Target, a WD40 repeat from Mesangiospermae: MLYHTARINCLAWSPDNTMIATGSLDTCVIIYEISKPPSSRITIKGAHLGGVYGLAFTDNCNVVSSGEDACVRLWRLSPQ

Starting nanobody, numbered sequentially along the chain: EVQLVESGGGLVQAGGSLRLSCVASGITIEGLPLAWYRQPPGNERDWVATIWRTDLRYADSVKGRFTVSRDNAKNTLYLQMNSLEPEDTATYYCWDFDNHIWGQGTLVTVSS

Here is the predicted structure of the unmutated complex.
Amino acid sequence: MLYHTARINCLAWSPDNTMIATGSLDTCVIIYEISKPPSSRITIKGAHLGGVYGLAFTDNCNVVSSGEDACVRLWRLSPQ
Amino acid sequence: EVQLVESGGGLVQAGGSLRLSCVASGITIEGLPLAWYRQPPGNERDWVATIWRTDLRYADSVKGRFTVSRDNAKNTLYLQMNSLEPEDTATYYCWDFDNHIWGQGTLVTVSS
């Protein structure tokens, strides 16, 4: 890939502004806690075959994603 | 090689203004989620501001005083800091969420 400025395709903030979720054409969803070092991020590999196109937090504990595979998935962040 | 280089820091009186620059090389910043963080002396890095396309978000401590922006033609991220307070003293870093890269930082000192 000779251009790499578009690897992250979608981004959403948690309602309390403490977390950022990013979704990528590399199939991953990554969750950052803004108050913590980015190295402490949570990575969900293979969230959507073909890439992640949409993200939203439904609340501070749940992220909904959509992707090229025509799926919508729910990811619980905490407590499990 | 991908690099982020911050500049524009310095000593400023309380109430003053500075504009920080973060110049990117090896990547095109257009369309990337980018952020400013700051590390006060003796403390951990704190989030300051994030830019994602047209969505601009700020830490509560800087809202109304700081403005994040980018100039795609110059491949540069900016932080305009107004009404500076001694509590704003820190080394300021830019962060690239896509490439997971920090700059080397630029020191801002606000004297009272």
């Amino acid at each position: 890939m000779l251009y790499h400025t578009a690897r992250i395709n979608c981004l959403a903030w948690s309602p309390d502004n403490t977390m950022i979720a990013t979704g990528s054409l590399d199939t991953c969803v990554i969750i950052y806690e803004i108050s913590k070092p980015p190295s402490s991020r949570i990575t969900i590999k293979g969230a959507h075959l073909g890439g992640v196109y949409g993200l939203a937090f439904t609340d501070n504990c749940n992220v909904v994603s959509s992707g090229e595979d025509a799926c919508v998935r729910l990811w619980r962040l905490s407590p499990q | 090689e991908v690099q982020l280089v911050e500049s524009g820091g310095g000593l400023v009186q309380a109430g003053g203004s500075l504009r920080l620059s973060c110049v990117a090389s090896g990547i095109t910043i257009e369309g990337l989620p980018l952020a400013w963080y700051r590390q006060p002396p003796g403390n951990e890095r704190d989030w300051v501001a994030t830019i994602w396309r047209t969505d601009l978000r700020y830490a509560d401590s800087v809202k109304g005083r700081f403005t994040v922006s980018r100039d795609n033609a110059k491949n540069t991220l900016y932080l305009q800091m107004n009404s500076l307070e001694p509590e704003d003293t820190a080394t300021y870093y830019c962060w690239d969420f896509d490439n997971h890269i920090w700059g080397q930082g630029t020191l801002v000192t606000v004297s009272s």

All structures and binding changes below were predicted by a computational model, not measured.

## Trial 1

The binder received P33D, F97G and N99Q. P33 (CDR1) had contacted target I8 and L11, F97 (CDR3) had contacted target I20 and Y32, and N99 had no steady partner. The variant's predicted grip was far looser, so the starting design remained the parent sequence. No reliable complex emerged, plausibly because two hydrophobic contacts were removed together.

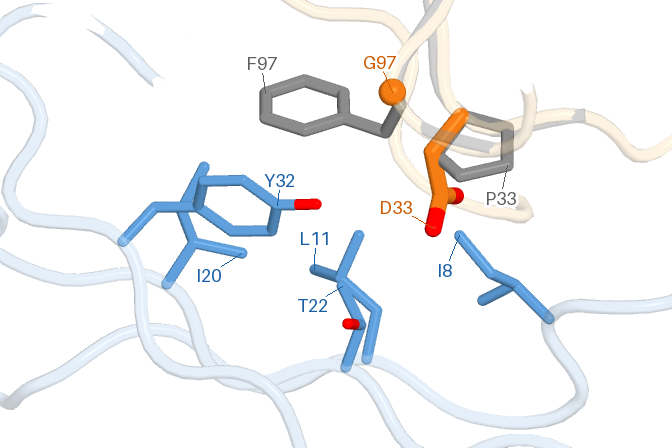
F97G and P33D overlaid on the parent pose near target I8, L11, I20 and Y32, with old side chains gray, new ones orange and target residues blue. The close-ups each come from a single predicted structure, whose polar contacts are dashed; the discussion ignores those that don't recur across predictions.

## Trial 2

R57W and W95V replaced a CDR2 arginine that lay against target W13 and hydrogen-bonded to target N17, and a CDR3 tryptophan that covered target P38. This binder was expected to bind far less avidly than the parent sequence. Its placement was uncertain, and either lost interaction could have been responsible.

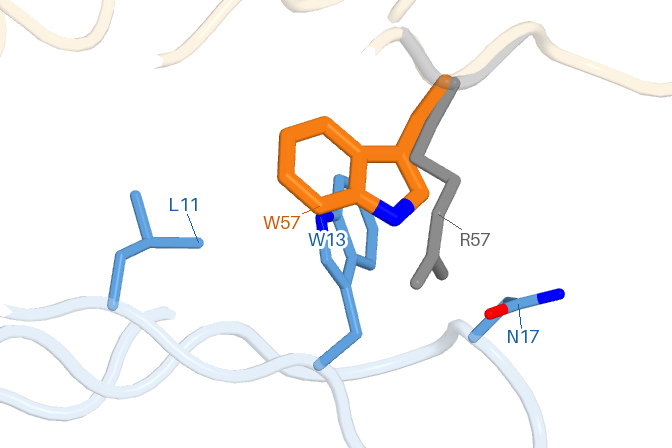
R57W overlaid on the parent pose near target L11, W13 and N17.

## Trial 3

T54A shortened a CDR2 residue with no steady target contact. In its presence, modelled binding appeared essentially unaffected, and the swap was not kept. Alanine found no partner either, suggesting that this side chain contributed little.

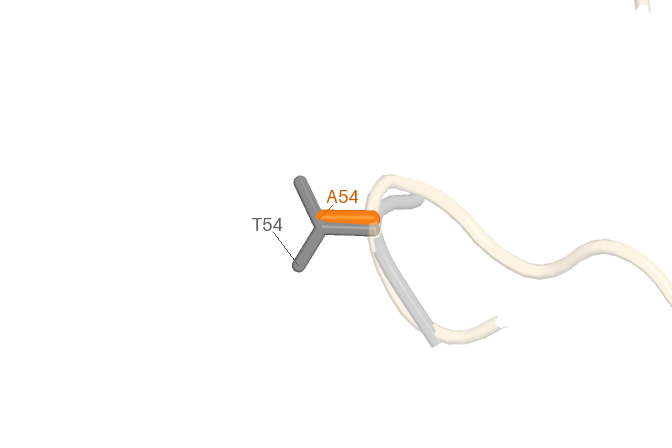
T54A, with no target residue close enough to draw.

## Trial 4

R57E reversed the charge of the binder residue contacting target W13 and N17. The computed grip was far looser than before. No dependable pose was found. Arginine can lay its cationic group over an aromatic ring while donating hydrogen bonds, roles that glutamate probably could not fill.

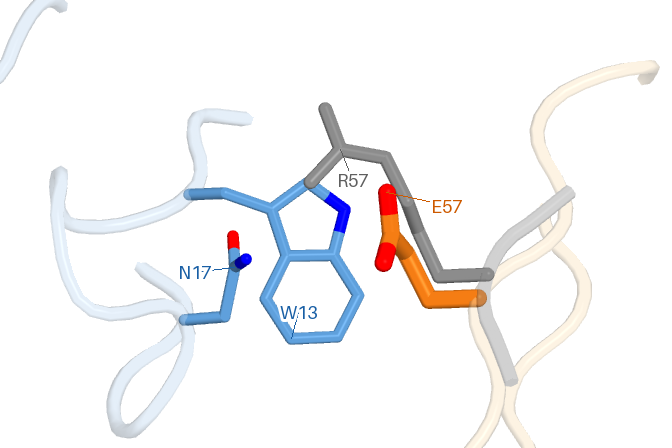
R57E beside target W13 and N17.

## Trial 5

E30L changed a CDR1 residue without steady contacts, and R53S changed a CDR2 residue hydrogen-bonded to the backbone of target N9. The binder was predicted to bind less avidly than the parent sequence. Its pose was unresolved. Serine may have been too short to reach that backbone, although neither swap was tested alone.

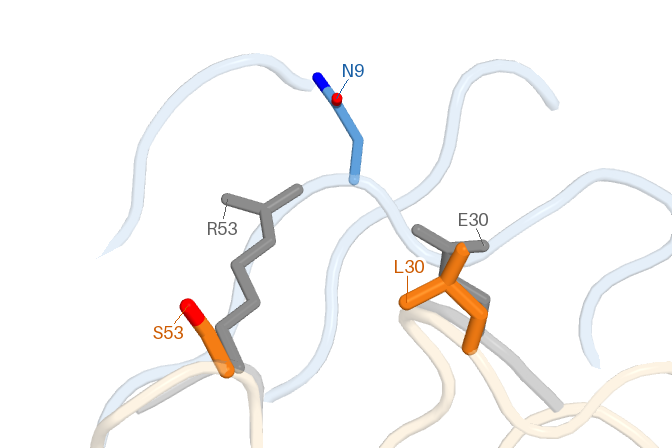
E30L and R53S with target N9.

## Trial 6

T50L altered a CDR2 contact with target W13, while H100Q replaced a CDR3 histidine that hydrogen-bonded to target Y32 and rested against target R41. With both present, predicted binding appeared enhanced, and this became the parent sequence. L50 still met target W13, whereas Q100 now lay against target Y3. Leucine may have covered the tryptophan better, but the gain could not be assigned to either swap.

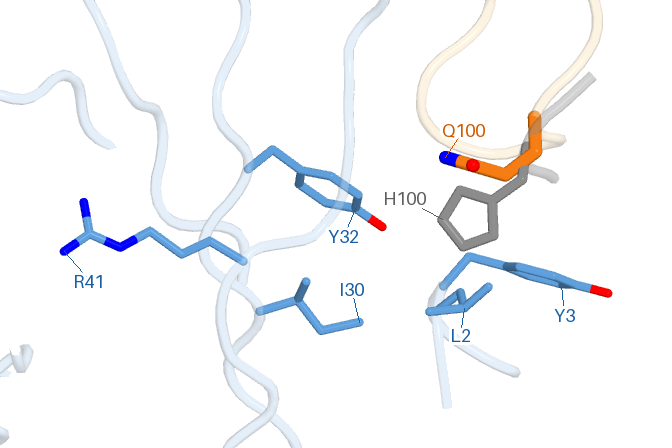
H100Q among target Y3, Y32 and R41.

## Trial 7

The binder received L50N, R57K and D98L. L50 and R57 had contacted target W13, with R57 also bonding to target N17; D98 (CDR3) had touched target R7 and hydrogen-bonded to the target I8 backbone. The modelled grip was far looser. No credible complex formed, perhaps because a nonpolar contact became polar while a hydrogen-bonding side chain became nonpolar.

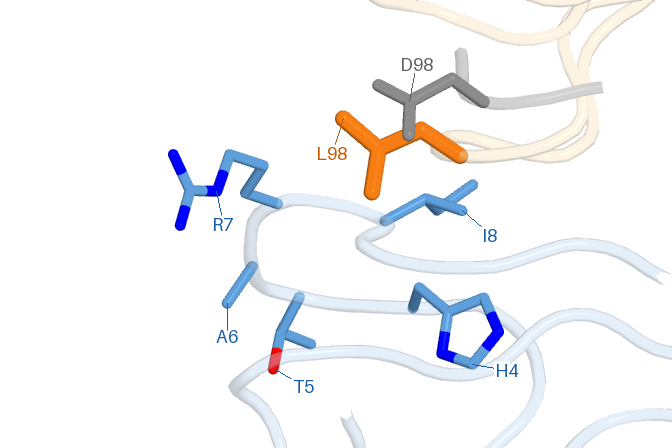
D98L beside target residues H4 to I8.

## Trial 8

T28F changed a CDR1 residue with no steady partner, and L50P replaced the leucine against target W13. This binder was expected to bind far less avidly than the parent sequence. It could not be placed reliably. Proline may have distorted the backbone supporting CDR2, though T28F could also have contributed.

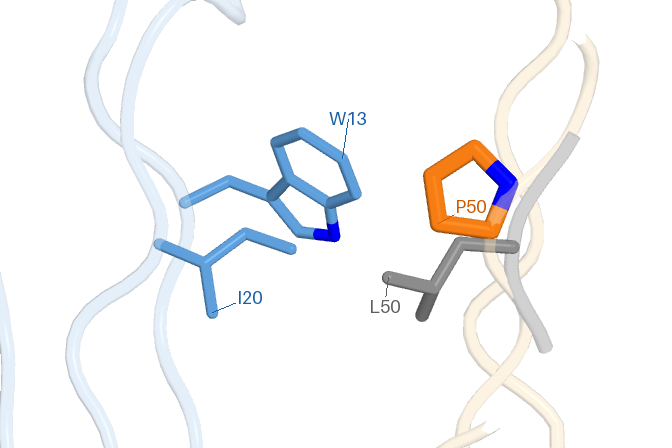
L50P near target W13 and I20.

## Trial 9

F97Y added a hydroxyl to the CDR3 ring lying against target I20, Y32 and I34. In its presence, computed binding appeared enhanced, and the swap entered the parent sequence. Y97 retained target I20 and Y32 but not I34, and binder Y37 lost a hydrogen bond to the target I34 backbone. These contacts did not explain the gain.

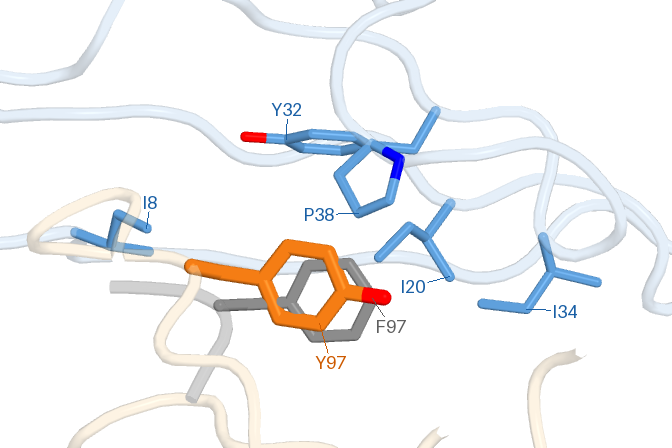
F97Y among target I20, Y32 and I34.

## Trial 10

W52S removed a CDR2 ring that spanned target I8, N9, C10 and L11. The variant's predicted grip was looser than before. Serine only grazed target L11, and binder P33 lost that residue too. New contacts from binder L32 and D98 to target A6, and from D98 to the target R7 backbone, apparently could not replace the broad tryptophan surface.

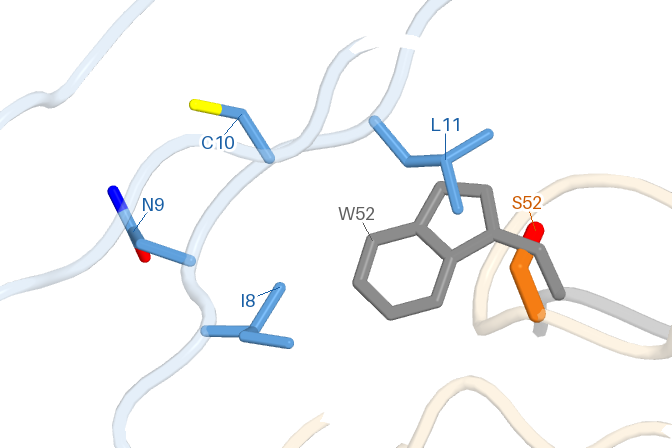
W52S beside target I8, N9, C10 and L11.

## Trial 11

W95E, Y97H and Q100R all fell in CDR3. W95 had contacted target P38, Y97 had contacted target I20 and Y32, and Q100 by now hydrogen-bonded to target Y32 and R41. The binder was predicted to bind far less avidly than the parent sequence. No trustworthy pose remained; reduced hydrophobic packing and repulsion from target R41 were both possible causes.

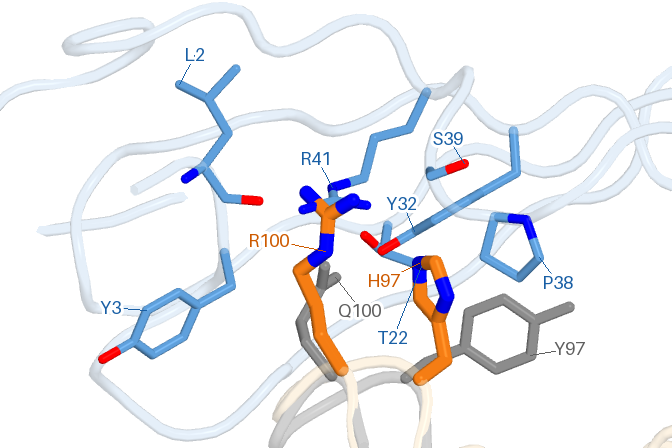
Y97H and Q100R overlaid on the parent pose near target Y3, Y32, P38 and R41.

## Trial 12

L50Y, R53M and Y97N changed the binder's contacts with target W13, the target N9 backbone, and target I20 and Y32, respectively. In their presence, modelled binding appeared greatly diminished. The complex was poorly defined, and crowding at position 50, a lost hydrogen bond or the missing ring could each have mattered.

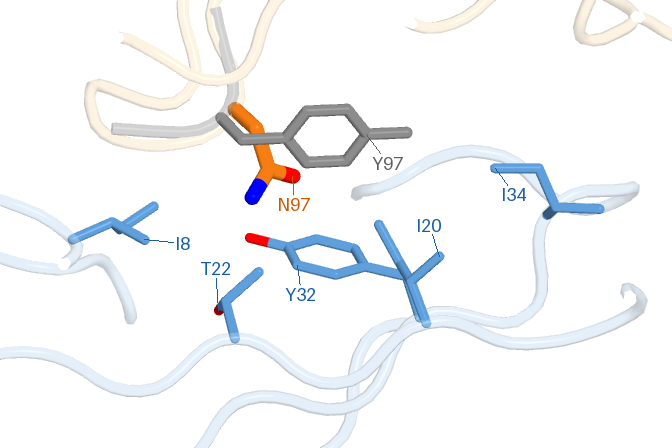
Y97N overlaid on the parent pose near target I20, Y32 and I34.

## Trial 13

L50N alone replaced the binder leucine against target W13 with a similarly sized amide. The computed grip was far looser than before. No reliable placement resulted. Leucine and the earlier threonine both offered methyl groups to the tryptophan, so the site probably needed some nonpolar surface.

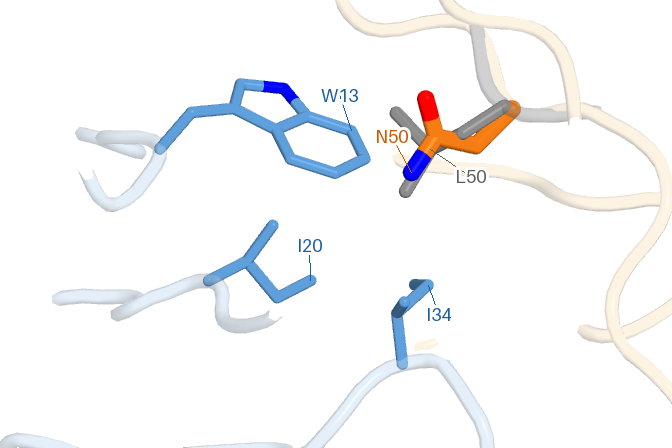
L50N overlaid on the parent pose near target W13, I20 and I34.

## Trial 14

Q100N shortened the binder side chain bonded to target Y32 and R41 by one methylene. This binder was expected to bind far less avidly than the parent sequence. N100 lost both partners, instead touching and hydrogen-bonding to target Y3, which suggested that the shorter amide could not reach them.

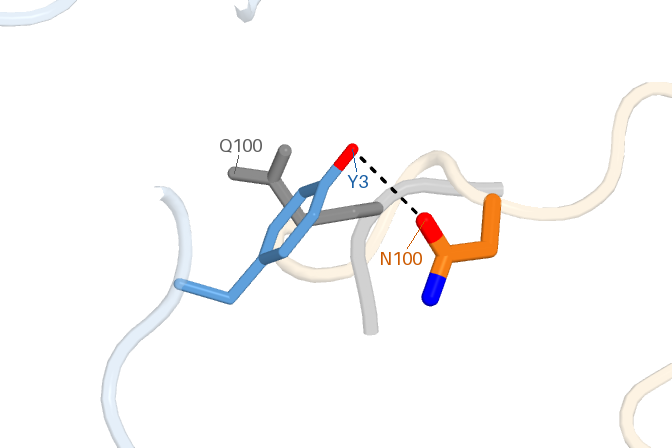
Q100N beside target Y3, with the parent binder overlaid on the new pose.

## Trial 15

Q100M replaced the same glutamine, the partner of target Y32 and R41, with a nonpolar residue of similar length. Predicted binding appeared essentially unaffected, and glutamine was retained. M100 lost the hydrogen bonds but stayed against target R41. Binder L32 and D98 gained contact with target A6, D98 bonded to the target R7 backbone, and binder W52 lost target I8. Reach thus seemed more important than polarity here, although those adjustments may have compensated.

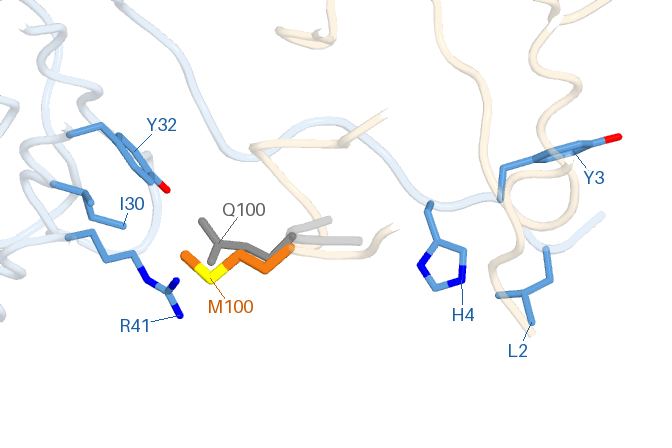
Q100M among target Y3, Y32 and R41.

## Trial 16

D98E and N99R changed adjacent CDR3 residues. D98 had contacted target R7 and I8, bonding to the latter's backbone, while N99 only brushed target Y3. The variant's modelled grip was looser. Yet E98 added contact with target A6, plus a salt bridge and a backbone hydrogen bond to target R7, while R99 had no steady partner. The richer contacts did not account for the decline.

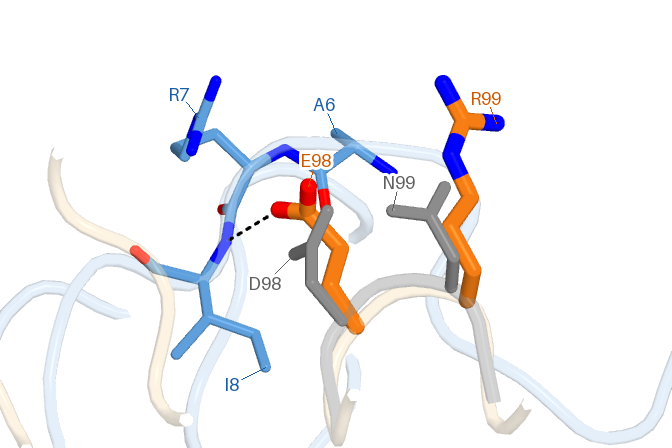
D98E and N99R near target A6, R7 and I8.

## Trial 17

W52K, R57M and Y97V replaced the binder residues facing, respectively, target I8 to L11, target W13 and N17, and target I20 and Y32. The binder was predicted to bind far less avidly than the parent sequence. It had no dependable pose, plausibly because two aromatic surfaces and a hydrogen bond were removed at once.

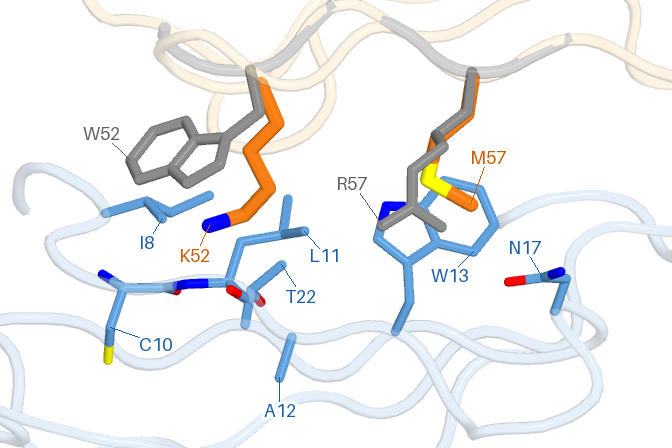
W52K and R57M overlaid on the parent pose near target I8, C10, L11, W13 and N17.

## Trial 18

E30R reversed the charge of a CDR1 residue without steady contacts. Alongside it, L50T and Q100H restored the binder's original residues against target W13 and against target Y32 and R41. In their presence, computed binding appeared enhanced, and this became the parent sequence.

T50 and H100 kept those partners, and R30 still had none. The pose shifted, however: binder T28 formed a backbone-to-backbone hydrogen bond with target H4 and touched target T5, while binder L32 met target A6. Closer CDR1 engagement may have produced the gain, but no single swap could be credited.

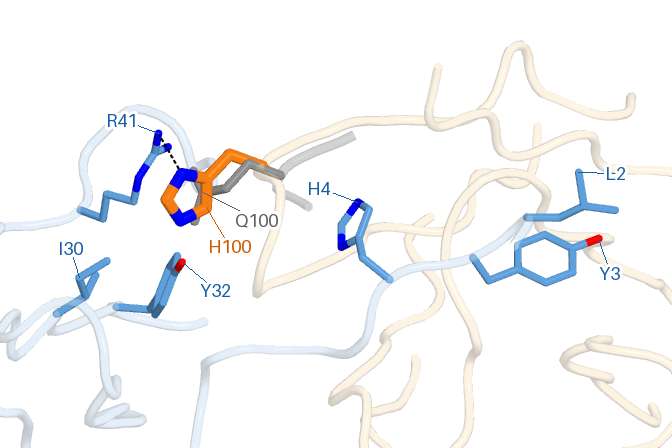
Q100H among target Y3, H4, Y32 and R41.

## Trial 19

Y97F removed the hydroxyl from the binder ring against target I20 and Y32. The predicted grip was far looser, and tyrosine was retained. F97 kept both partners and added a backbone hydrogen bond to target Y32, and binder D98 gained packing against target R7, but binder T28 lost target H4 and T5. The hydroxyl may have indirectly supported the pose that engaged CDR1, although this would not explain its earlier benefit.

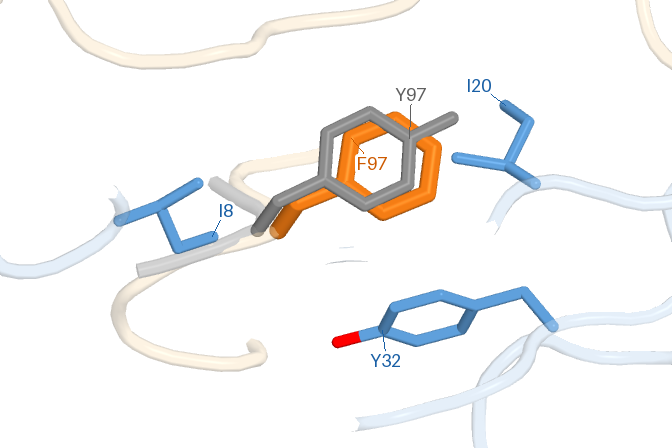
Y97F beside target I8, I20 and Y32.

## Final design and interface preferences

The best design came from trial 18 and differed from the start only by E30R and F97Y. It was predicted to bind far better than the starting nanobody, with a confidently modelled interface.

Final sequence: EVQLVESGGGLVQAGGSLRLSCVASGITIRGLPLAWYRQPPGNERDWVATIWRTDLRYADSVKGRFTVSRDNAKNTLYLQMNSLEPEDTATYYCWDYDNHIWGQGTLVTVSS

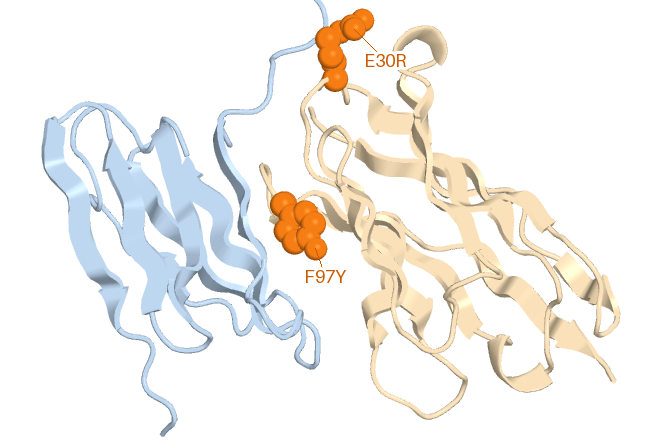
The final complex, with the target pale blue, the binder pale orange, and the E30R and F97Y side chains as orange spheres.

The predictions favored aromatic binder residues over the target's strands: W52 across target N9 to L11, and tyrosine rather than phenylalanine at 97 against target I20 and Y32. Target W13 was best served by threonine or leucine at binder position 50, together with R57, which also bonded to target N17. Binder position 100 appeared to need enough reach to meet target R41, as histidine, glutamine and methionine did.

The best design also held binder P33 against target I8 and L11, W95 against target P38, and R53, D98 and the CDR1 backbone in hydrogen bonds with the target backbone, though these contributions were never isolated. The predictions disfavored serine at binder position 52, glutamate at 57, asparagine at 50 or 100, and every combination that removed an aromatic ring from CDR3 position 95 or 97.